Q: The target is a DUF2959 family protein from Verrucomicrobiota.

Target sequence: MELGDLKTLFKEWESELGQYTNQDLQQGSEDQMNQTKVLYLKLIGAMEGVAEKMNPVLDEFRDQTLFLKHNLNSPAIAALNKITLGIRGEVDALIQQMSQSVEEANSFIAKMHAGQ

Starting minibinder: DPSVYGLLIFDIRLADFDRTLEEYEEELAEEERRSPPAREPIRRFRAEIRAIRRRVAAIRARVRRELA

In silico complex, binder last:
């Protein structure tokens, strides 16, 4: 895993806080740095949470793949429709969470560029 | 750009998800050729996988636009 350029940004920001002579400006900058760190950690955690939900969905698809391979008679085929409906609901939720994570990341990136 | 690092990692995870679905679809394609009586349910499941992969590809396109 590559070291994030964001860690370098926060280290430089933290170092520059010590260069302020105006304490009100220093406090305002420190509050902004801490708020930015919180938003970054929240974004990373949300993406990791979505990624963790991918594995159970993949496991369900693997199970259905195996079920089809092992049960090619008429009764097994009839049972498949109920399983497919359950998977569809979970997939729709996962896709929505992926899209939400991208939107949140785009908002964070826009905020970082505006703050520069 | 340091603000896009999280999106890069997320794109890697989306790519892994898509690759795993591709592997499942390839297995189903093989089974569809072997098992004429079960071809209809297998085709339906493969169609579901392809539809999901298209939705993931659209999400990845949005991520890659921000990474560019």
């Amino acid at each position: 895993m590559e070291l994030g350029d964001l860690k370098t940004l926060f280290k430089e920001w933290e170092s520059e806080l010590g260069q302020y002579t105006n304490q009100d400006l220093q406090q305002g900058s420190e509050d902004q740095m801490n708020q930015t760190k919180v938003l970054y950690l929240k974004l990373i955690g949300a993406m990791e949470g979505v990624a963790e939900k991918m594995n159970p969905v993949l496991d369900e698809f693997r199970d259905q793949t195996l079920f089809l391979k092992h049960n090619l008679n008429s009764p097994a085929i009839a049972a498949l429709n109920k399983i497919t409906l359950g998977i569809r609901g979970e997939v729709d939720a996962l896709i929505q969470q992926m899209s939400q994570s991208v939107e949140e990341a785009n908002s964070f990136i826009a905020k970082m560029h505006a703050g520069q | 750009d340091p603000s896009v690092y999280g999106l890069l990692i997320f794109d890697i995870r989306l790519a892994d998800f898509d690759r795993t679905l591709e592997e499942y679809e390839e297995e189903l394609a093989e089974e569809e050729r072997r098992s004429p009586p079960a071809r209809e349910p297998i085709r339906r499941f493969r169609a579901e996988i392809r539809a999901i992969r298209r939705r993931v590809a659209a999400i990845r396109a949005r991520v890659r636009r921000e990474l560019a």

All structures and outcomes here are computed predictions, plausible but untested by measurement.

What does S3D+Y5A+A38V do?

A: Predicted binding is much weaker. In the starting binder, Ser3 and Tyr5 on helix 1 touch target Ile109 and, faintly, Tyr40, while Ala38 on helix 2 meets target Leu72. The variant cannot be placed reliably, so the cause is unclear.

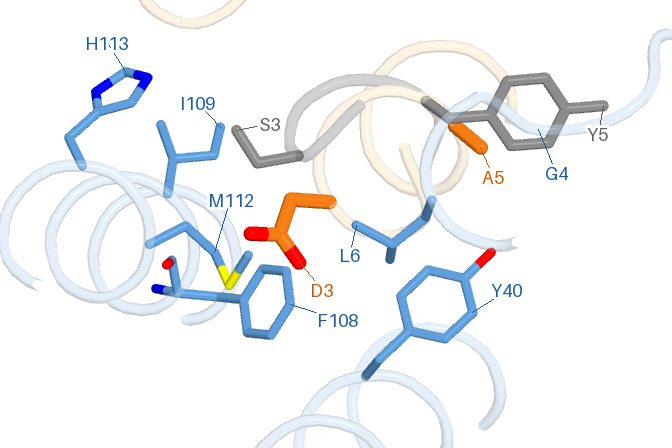
S3D+Y5A overlaid on the starting pose, with old side chains gray, new ones orange and target residues, including Tyr40 and Ile109, blue. Here and below, any dashes link polar atoms that lie close in one sampled model; the description keeps to bonds found in a majority of the models.

Q: What about V4A+Y5H+L14V, all on helix 1?

A: It is a much poorer predicted binder. Leu14 rests against target Met54 and Met98, whereas the shorter valine only grazes Met54, possibly leaving a gap. Neither Ala4 nor His5 holds a contact, and the binder shifts, separating its Pro2 from target Leu6.

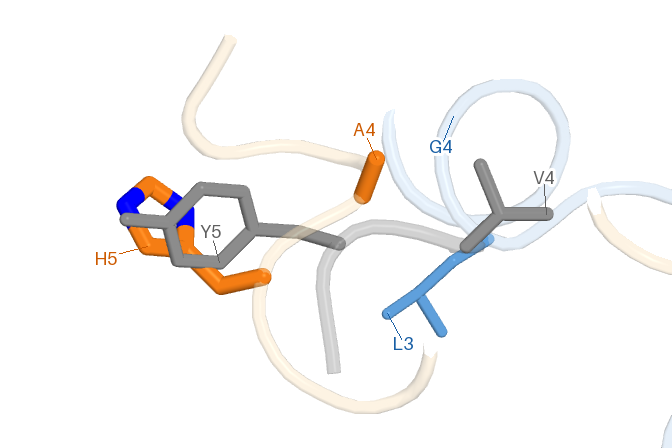
V4A+Y5H near target Leu3 and Gly4, with the old binder overlaid on the new pose.

Q: And Y24H+E27Y+R55Y?

A: Predicted binding is greatly reduced, with no dependable pose. In the parent, the best design so far, Tyr24 lies against target Leu58, Phe61 and Arg62, Arg55 forms a salt bridge with target Asp92, and Glu27 makes little contact. Losing either the large ring or the charge pair could hurt.

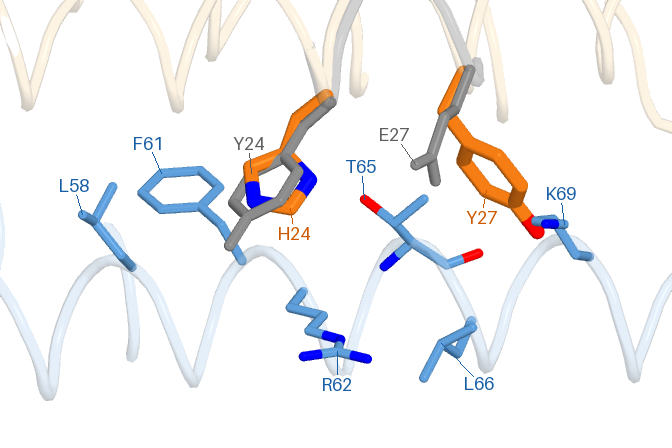
Y24H+E27Y on the parent's pose, near target Leu58, Phe61, Arg62 and Lys69.

Q: How does F10Y+Y24F+R62W fare?

A: Predicted binding is far weaker, and the placement is uncertain. The parent's Phe10 sits among target Met47, Val50, Met98, Ser101 and Val102, a mostly greasy site that may not suit a hydroxyl. The other swaps remove groups that bond to the target's Leu58 backbone, Ser99 and Glu103, so blame may be shared.

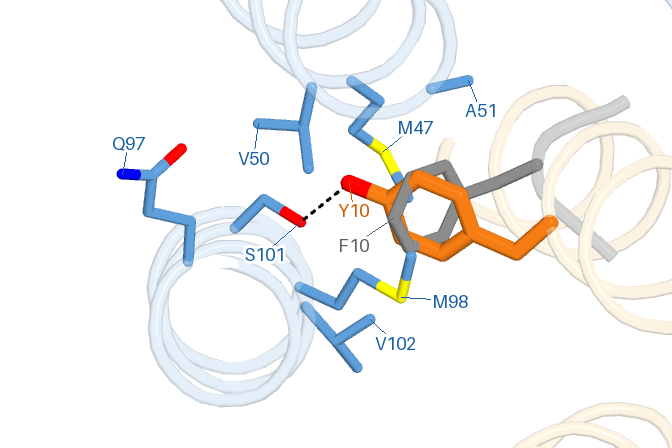
F10Y among target Met47, Val50, Met98 and Val102.

Q: What happens with F17G+L21F+F45Y?

A: This is a far poorer predicted binder, without a trustworthy pose. Binder Phe17, midway along helix 1, covers target Met54, Val57, Leu58, Leu94 and Met98. Glycine probably empties that patch and loosens the helix, though the swaps at Leu21 and Phe45 also alter two neighbours of target Phe61.

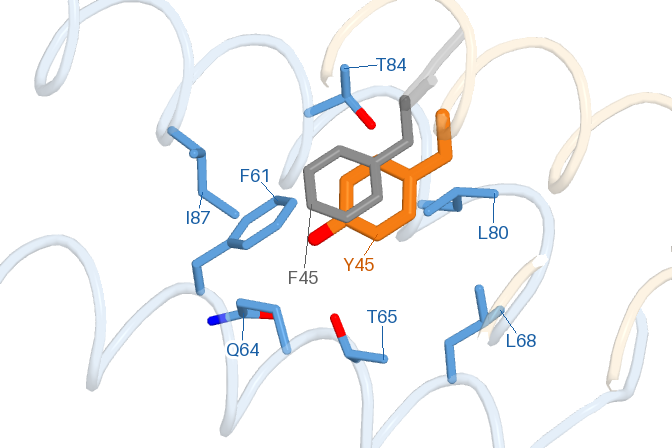
F45Y beside target Phe61, Gln64 and Leu68.

Q: And E27D+P41E+I49M?

A: Predicted binding is improved, and this variant becomes the parent. Like the residues they replace, Asp27 on helix 1 brushes target Thr65 and Lys69, while Glu41 and Met49 on helix 2 meet target Ile77 and Phe61, respectively. Flexible methionine might fit the ring better, but these contacts don't explain the gain.

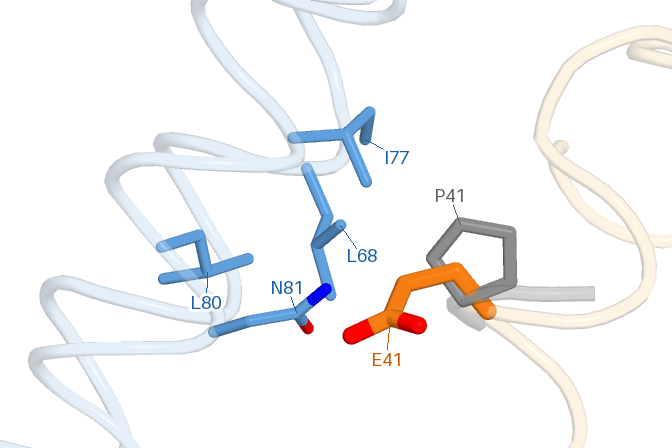
P41E near target Ile77, Leu80 and Asn81.

Q: What does A38T+R44G+F45I do on helix 2?

A: It sharply reduces predicted binding. Phe45 leans on target Phe61, Gln64 and Leu68, but isoleucine loses Phe61 and only skims the others, suggesting that the ring's reach matters. Thr38 adds a contact with target Ile77, while Gly44 drops a faint one with target Asn81 and may destabilize the helix.

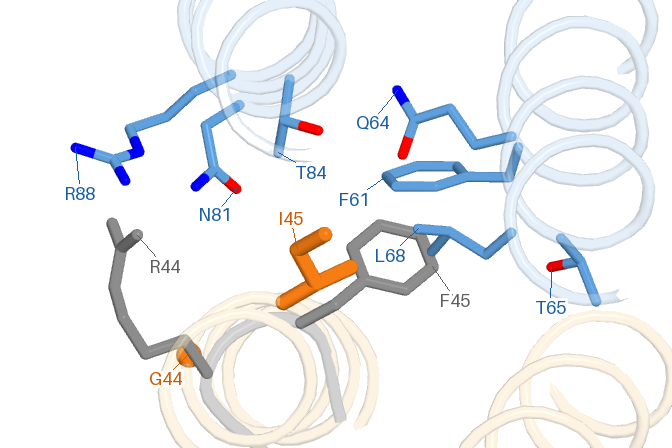
R44G+F45I with target Phe61, Gln64, Leu68 and Asn81.

Q: How about L14A+Y24S?

A: Predicted binding is much weaker, and no reliable arrangement emerges. Both swaps shrink helix 1 side chains, probably uncovering target Met54 and Met98 under binder position 14, and target Leu58 and Phe61 under position 24.

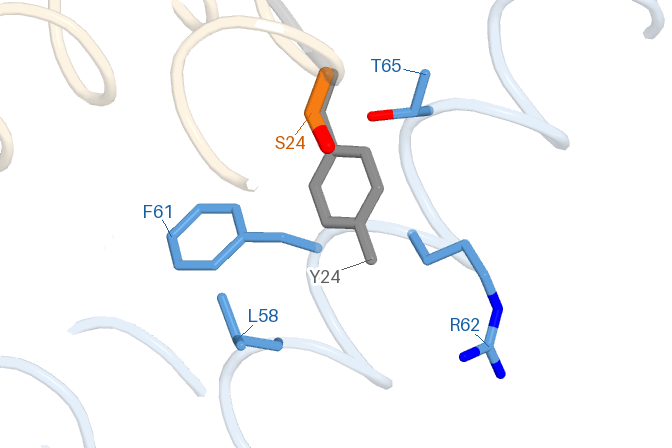
Y24S on the parent's pose, facing target Leu58, Phe61 and Arg62.

Q: What comes of F10L+A38V+E66R?

A: A much poorer predicted binder. The parent's Phe10 occupies the site around target Met47, Ala38 meets target Leu72, and Glu66 meets target Asn106. The pose shifts and none of the replacements keeps a stable contact. Binder Arg62 and Val63 also leave target Val102.

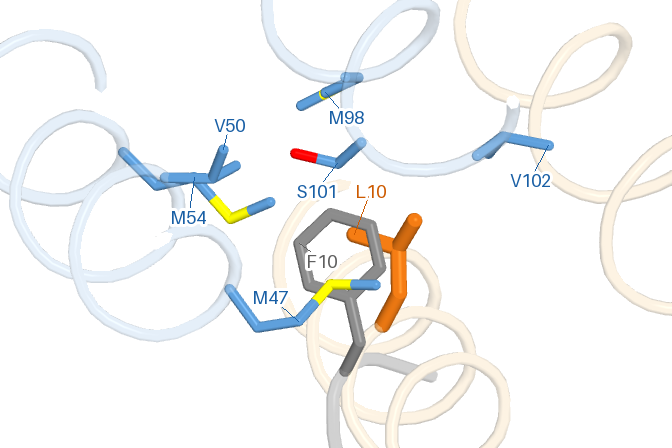
F10L with target Met47, Val50, Met98 and Val102.

Q: And D1M+Y5K+F10L?

A: Predicted binding is greatly reduced. The binder sits differently: its Met1 grazes target Gln32, Lys5 trades the target's first few residues for salt bridges with target Glu12 and Glu16, and Leu10 moves to target Phe108 and Ile109. Both F10L variants lose the original site, suggesting that phenylalanine anchors it.

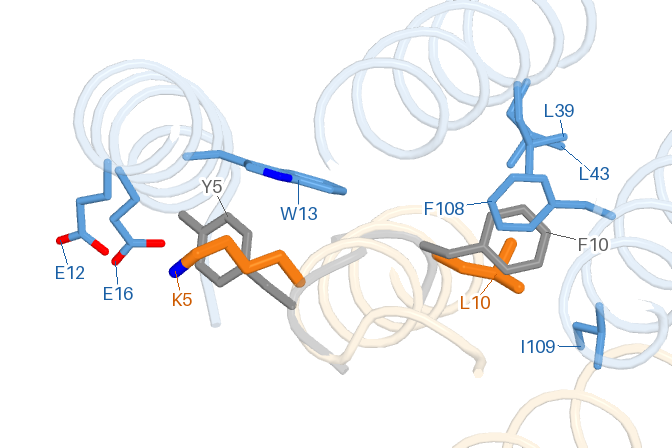
Y5K+F10L near target Glu12, Glu16, Phe108 and Ile109, with the old binder overlaid on the new pose.

Q: How does R13K+F17Y+R62Y compare?

A: Its predicted binding is far weaker, with no clear pose. The parent's Arg13 hydrogen-bonds to the backbone of target Ala51, and its Arg62 pairs with target Glu103. Besides replacing both, the variant adds a hydroxyl at position 17, which may be costly in such hydrophobic surroundings.

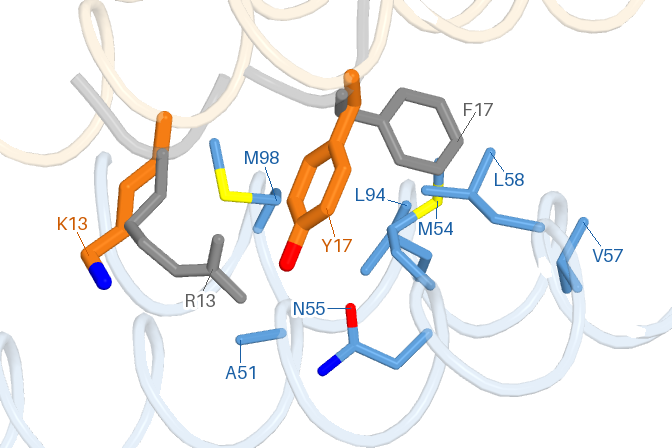
R13K+F17Y near target Ala51, Met54, Leu58 and Met98.

Q: What about Y5H+L8R?

A: Predicted binding is essentially unchanged, so the parent stays. His5 gives up tyrosine's contacts with target Met1, Leu3 and Leu6, which seem to contribute little here. Binder position 8 has no lasting contact with either side chain.

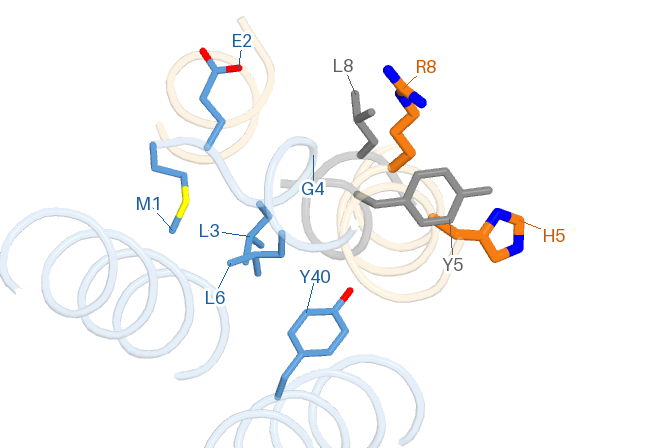
Y5H+L8R near target Met1, Leu3 and Leu6.

Q: And Y24H+F45T+E48I?

A: This variant is a much poorer predicted binder and cannot be positioned with confidence. It replaces two large rings flanking target Phe61 and removes the salt bridge from binder Glu48 to target Arg88. Any of these could contribute.

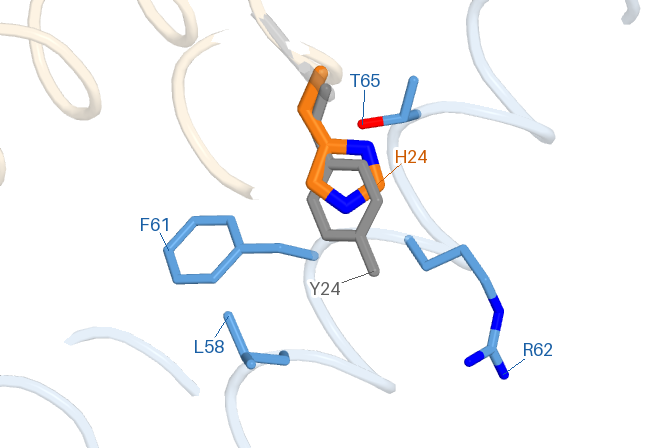
Y24H on the parent's pose, beside target Leu58, Phe61 and Thr65.

Q: What does P36E+A38L+E66R give?

A: Much weaker predicted binding and an unresolved pose. At the start of helix 2, the parent's Pro36 has no regular partner and Ala38 touches target Leu72; at the far end, Glu66 meets target Asn106. Leucine might crowd its site, or losing proline might alter the turn, but the contacts don't settle it.

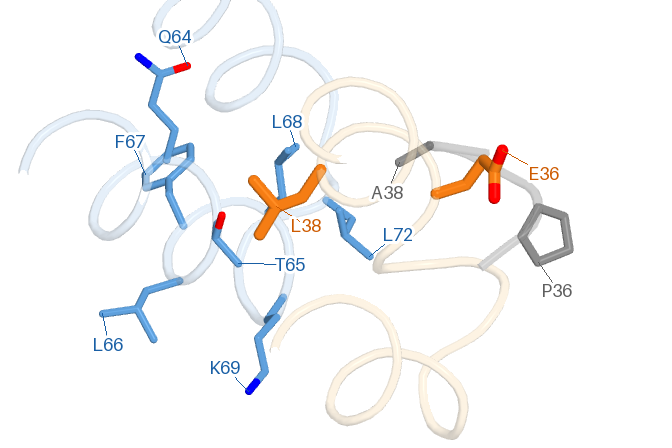
P36E+A38L on the parent's pose, near target Leu68, Lys69 and Leu72.

Q: How about S3A+R13Y+E66R?

A: It is a better predicted binder, and all three swaps carry forward. Ala3 keeps serine's contacts with target Phe108 and Ile109, and may suit them better by being nonpolar. Tyr13 stays against target Ala51 and Met54 but loses arginine's backbone bond. Arg66 gains a hydrogen bond to target Asn106 and reaches Ile109. Since E66R also appears in two much poorer variants, it cannot simply take the credit.

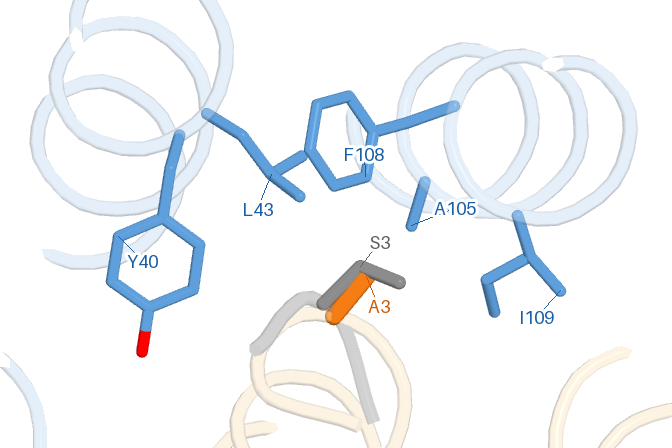
S3A beside target Phe108 and Ile109.

Q: What happens with Y5H+R62E?

A: Predicted binding stays about level, and the parent is kept. His5 touches target Met1 more lightly than tyrosine does. On helix 2, Glu62 loses arginine's hydrogen bonds to target Ser99 and its salt bridge with Glu103, so those links appear dispensable here.

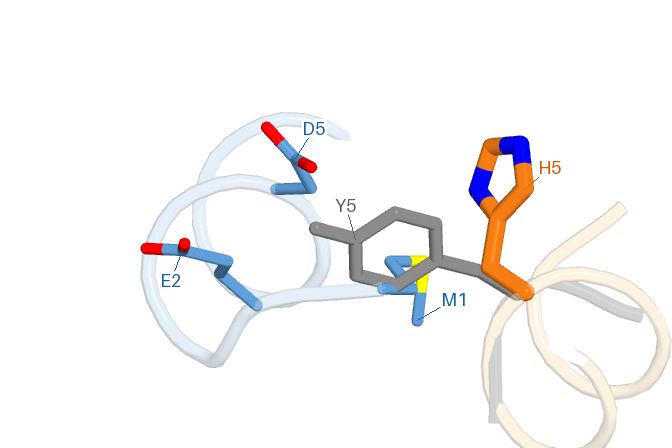
Y5H near target Met1, Glu2 and Asp5.

Q: And Y5H+G6A?

A: Predicted binding is stronger, making this the parent. Where Tyr5 meets target Met1, His5 lies against target Glu2 and Leu3 and hydrogen-bonds to Tyr40 and the Leu3 backbone. Gly6 makes only glancing contacts, whereas Ala6 sets a methyl against target Leu43 and Met47 and may steady helix 1. Earlier Y5H variants bring no gain, so alanine or the combination probably matters.

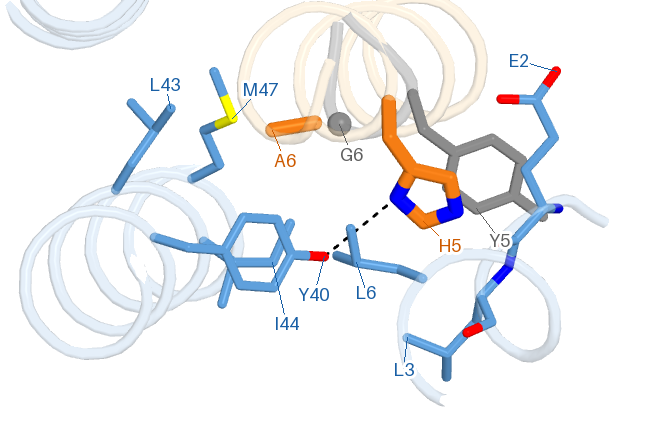
Y5H+G6A with target Leu3, Tyr40, Leu43 and Met47.

Q: How does L21W+A38I+R62N fare?

A: Predicted binding is heavily reduced. Leu21 touches target Leu58 and Phe61, but tryptophan keeps only Leu58, perhaps because it is too bulky. Ile38 adds target Leu68, while several helix 1 contacts disappear. Asn62 loses the bonds to target Ser99 and Glu103, a less likely cause given that Glu62 is tolerated.

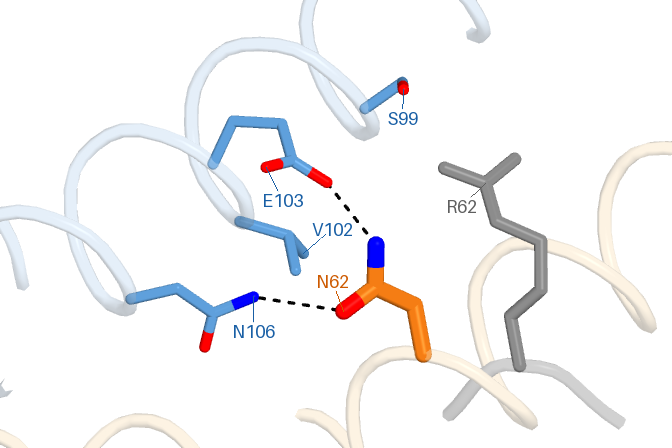
R62N facing target Ser99, Val102, Glu103 and Asn106.

Q: What about A38S+F45R?

A: It is a poorer predicted binder. Ser38 keeps alanine's contact with target Leu72. Arg45 retains target Leu68 but leaves Phe61, reaching Leu80 and hydrogen-bonding to Asn81 and Thr84. Those polar bonds apparently don't make up for the aromatic packing.

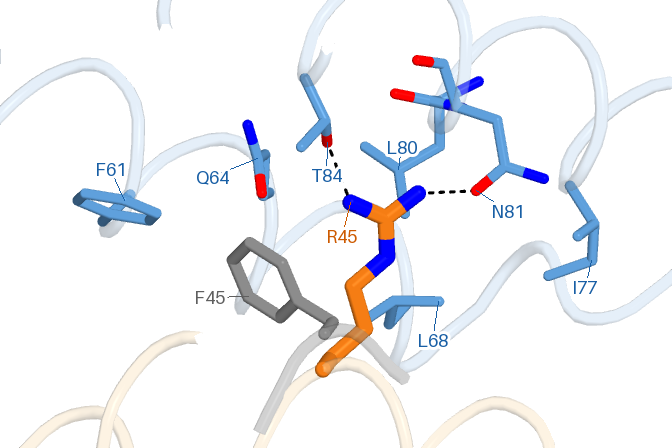
F45R among target Phe61, Leu68, Asn81 and Thr84.

Q: Which design comes out best overall?

A: The one carrying S3A+Y5H+G6A+R13Y+E27D+P41E+I49M+E66R. It is a far better predicted binder than the start, with a confidently modelled interface.

Final sequence: DPAVHALLIFDIYLADFDRTLEEYEEDLAEEERRSPPAREEIRRFRAEMRAIRRRVAAIRARVRRRLA

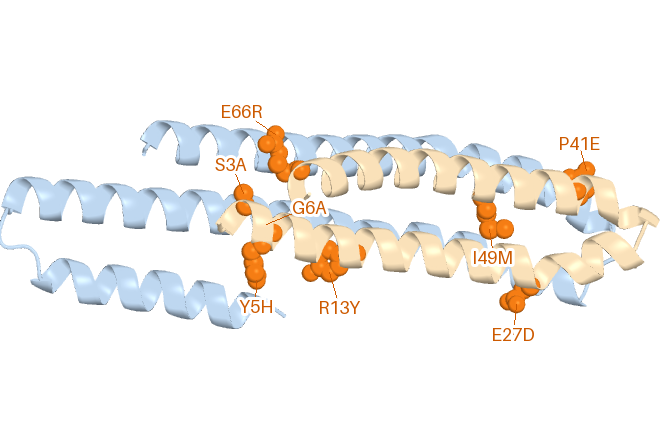
The final complex, with the target pale blue, the binder pale orange and side chains that differ from the start as orange spheres.

Q: What does this target want from a binder?

A: The predictions favor a long hydrophobic face across both binder helices. Phe10 and Phe17 fill the methionine-rich patches around target Met47, Met54 and Met98, with Leu14 between them. Binder Leu21, Tyr24, Phe45 and Met49 surround target Phe61. Alongside, binder Glu48 and Arg55 complement the charges of target Arg88 and Asp92.

Near the binder's ends, the favored combination has alanines at 3 and 6 against nonpolar target residues, with His5 and Arg66 hydrogen-bonding to target Tyr40 and Asn106. Binder positions 8 and 62 each tolerate at least one very different side chain.

The predictions disfavor shrinking the core side chains, adding hydroxyls or charge to the phenylalanine positions, and adding bulk at binder positions 21 or 38. Because every variant combines swaps, these preferences are inferences, but they point toward preserving the close aromatic fit and refining the edges around it.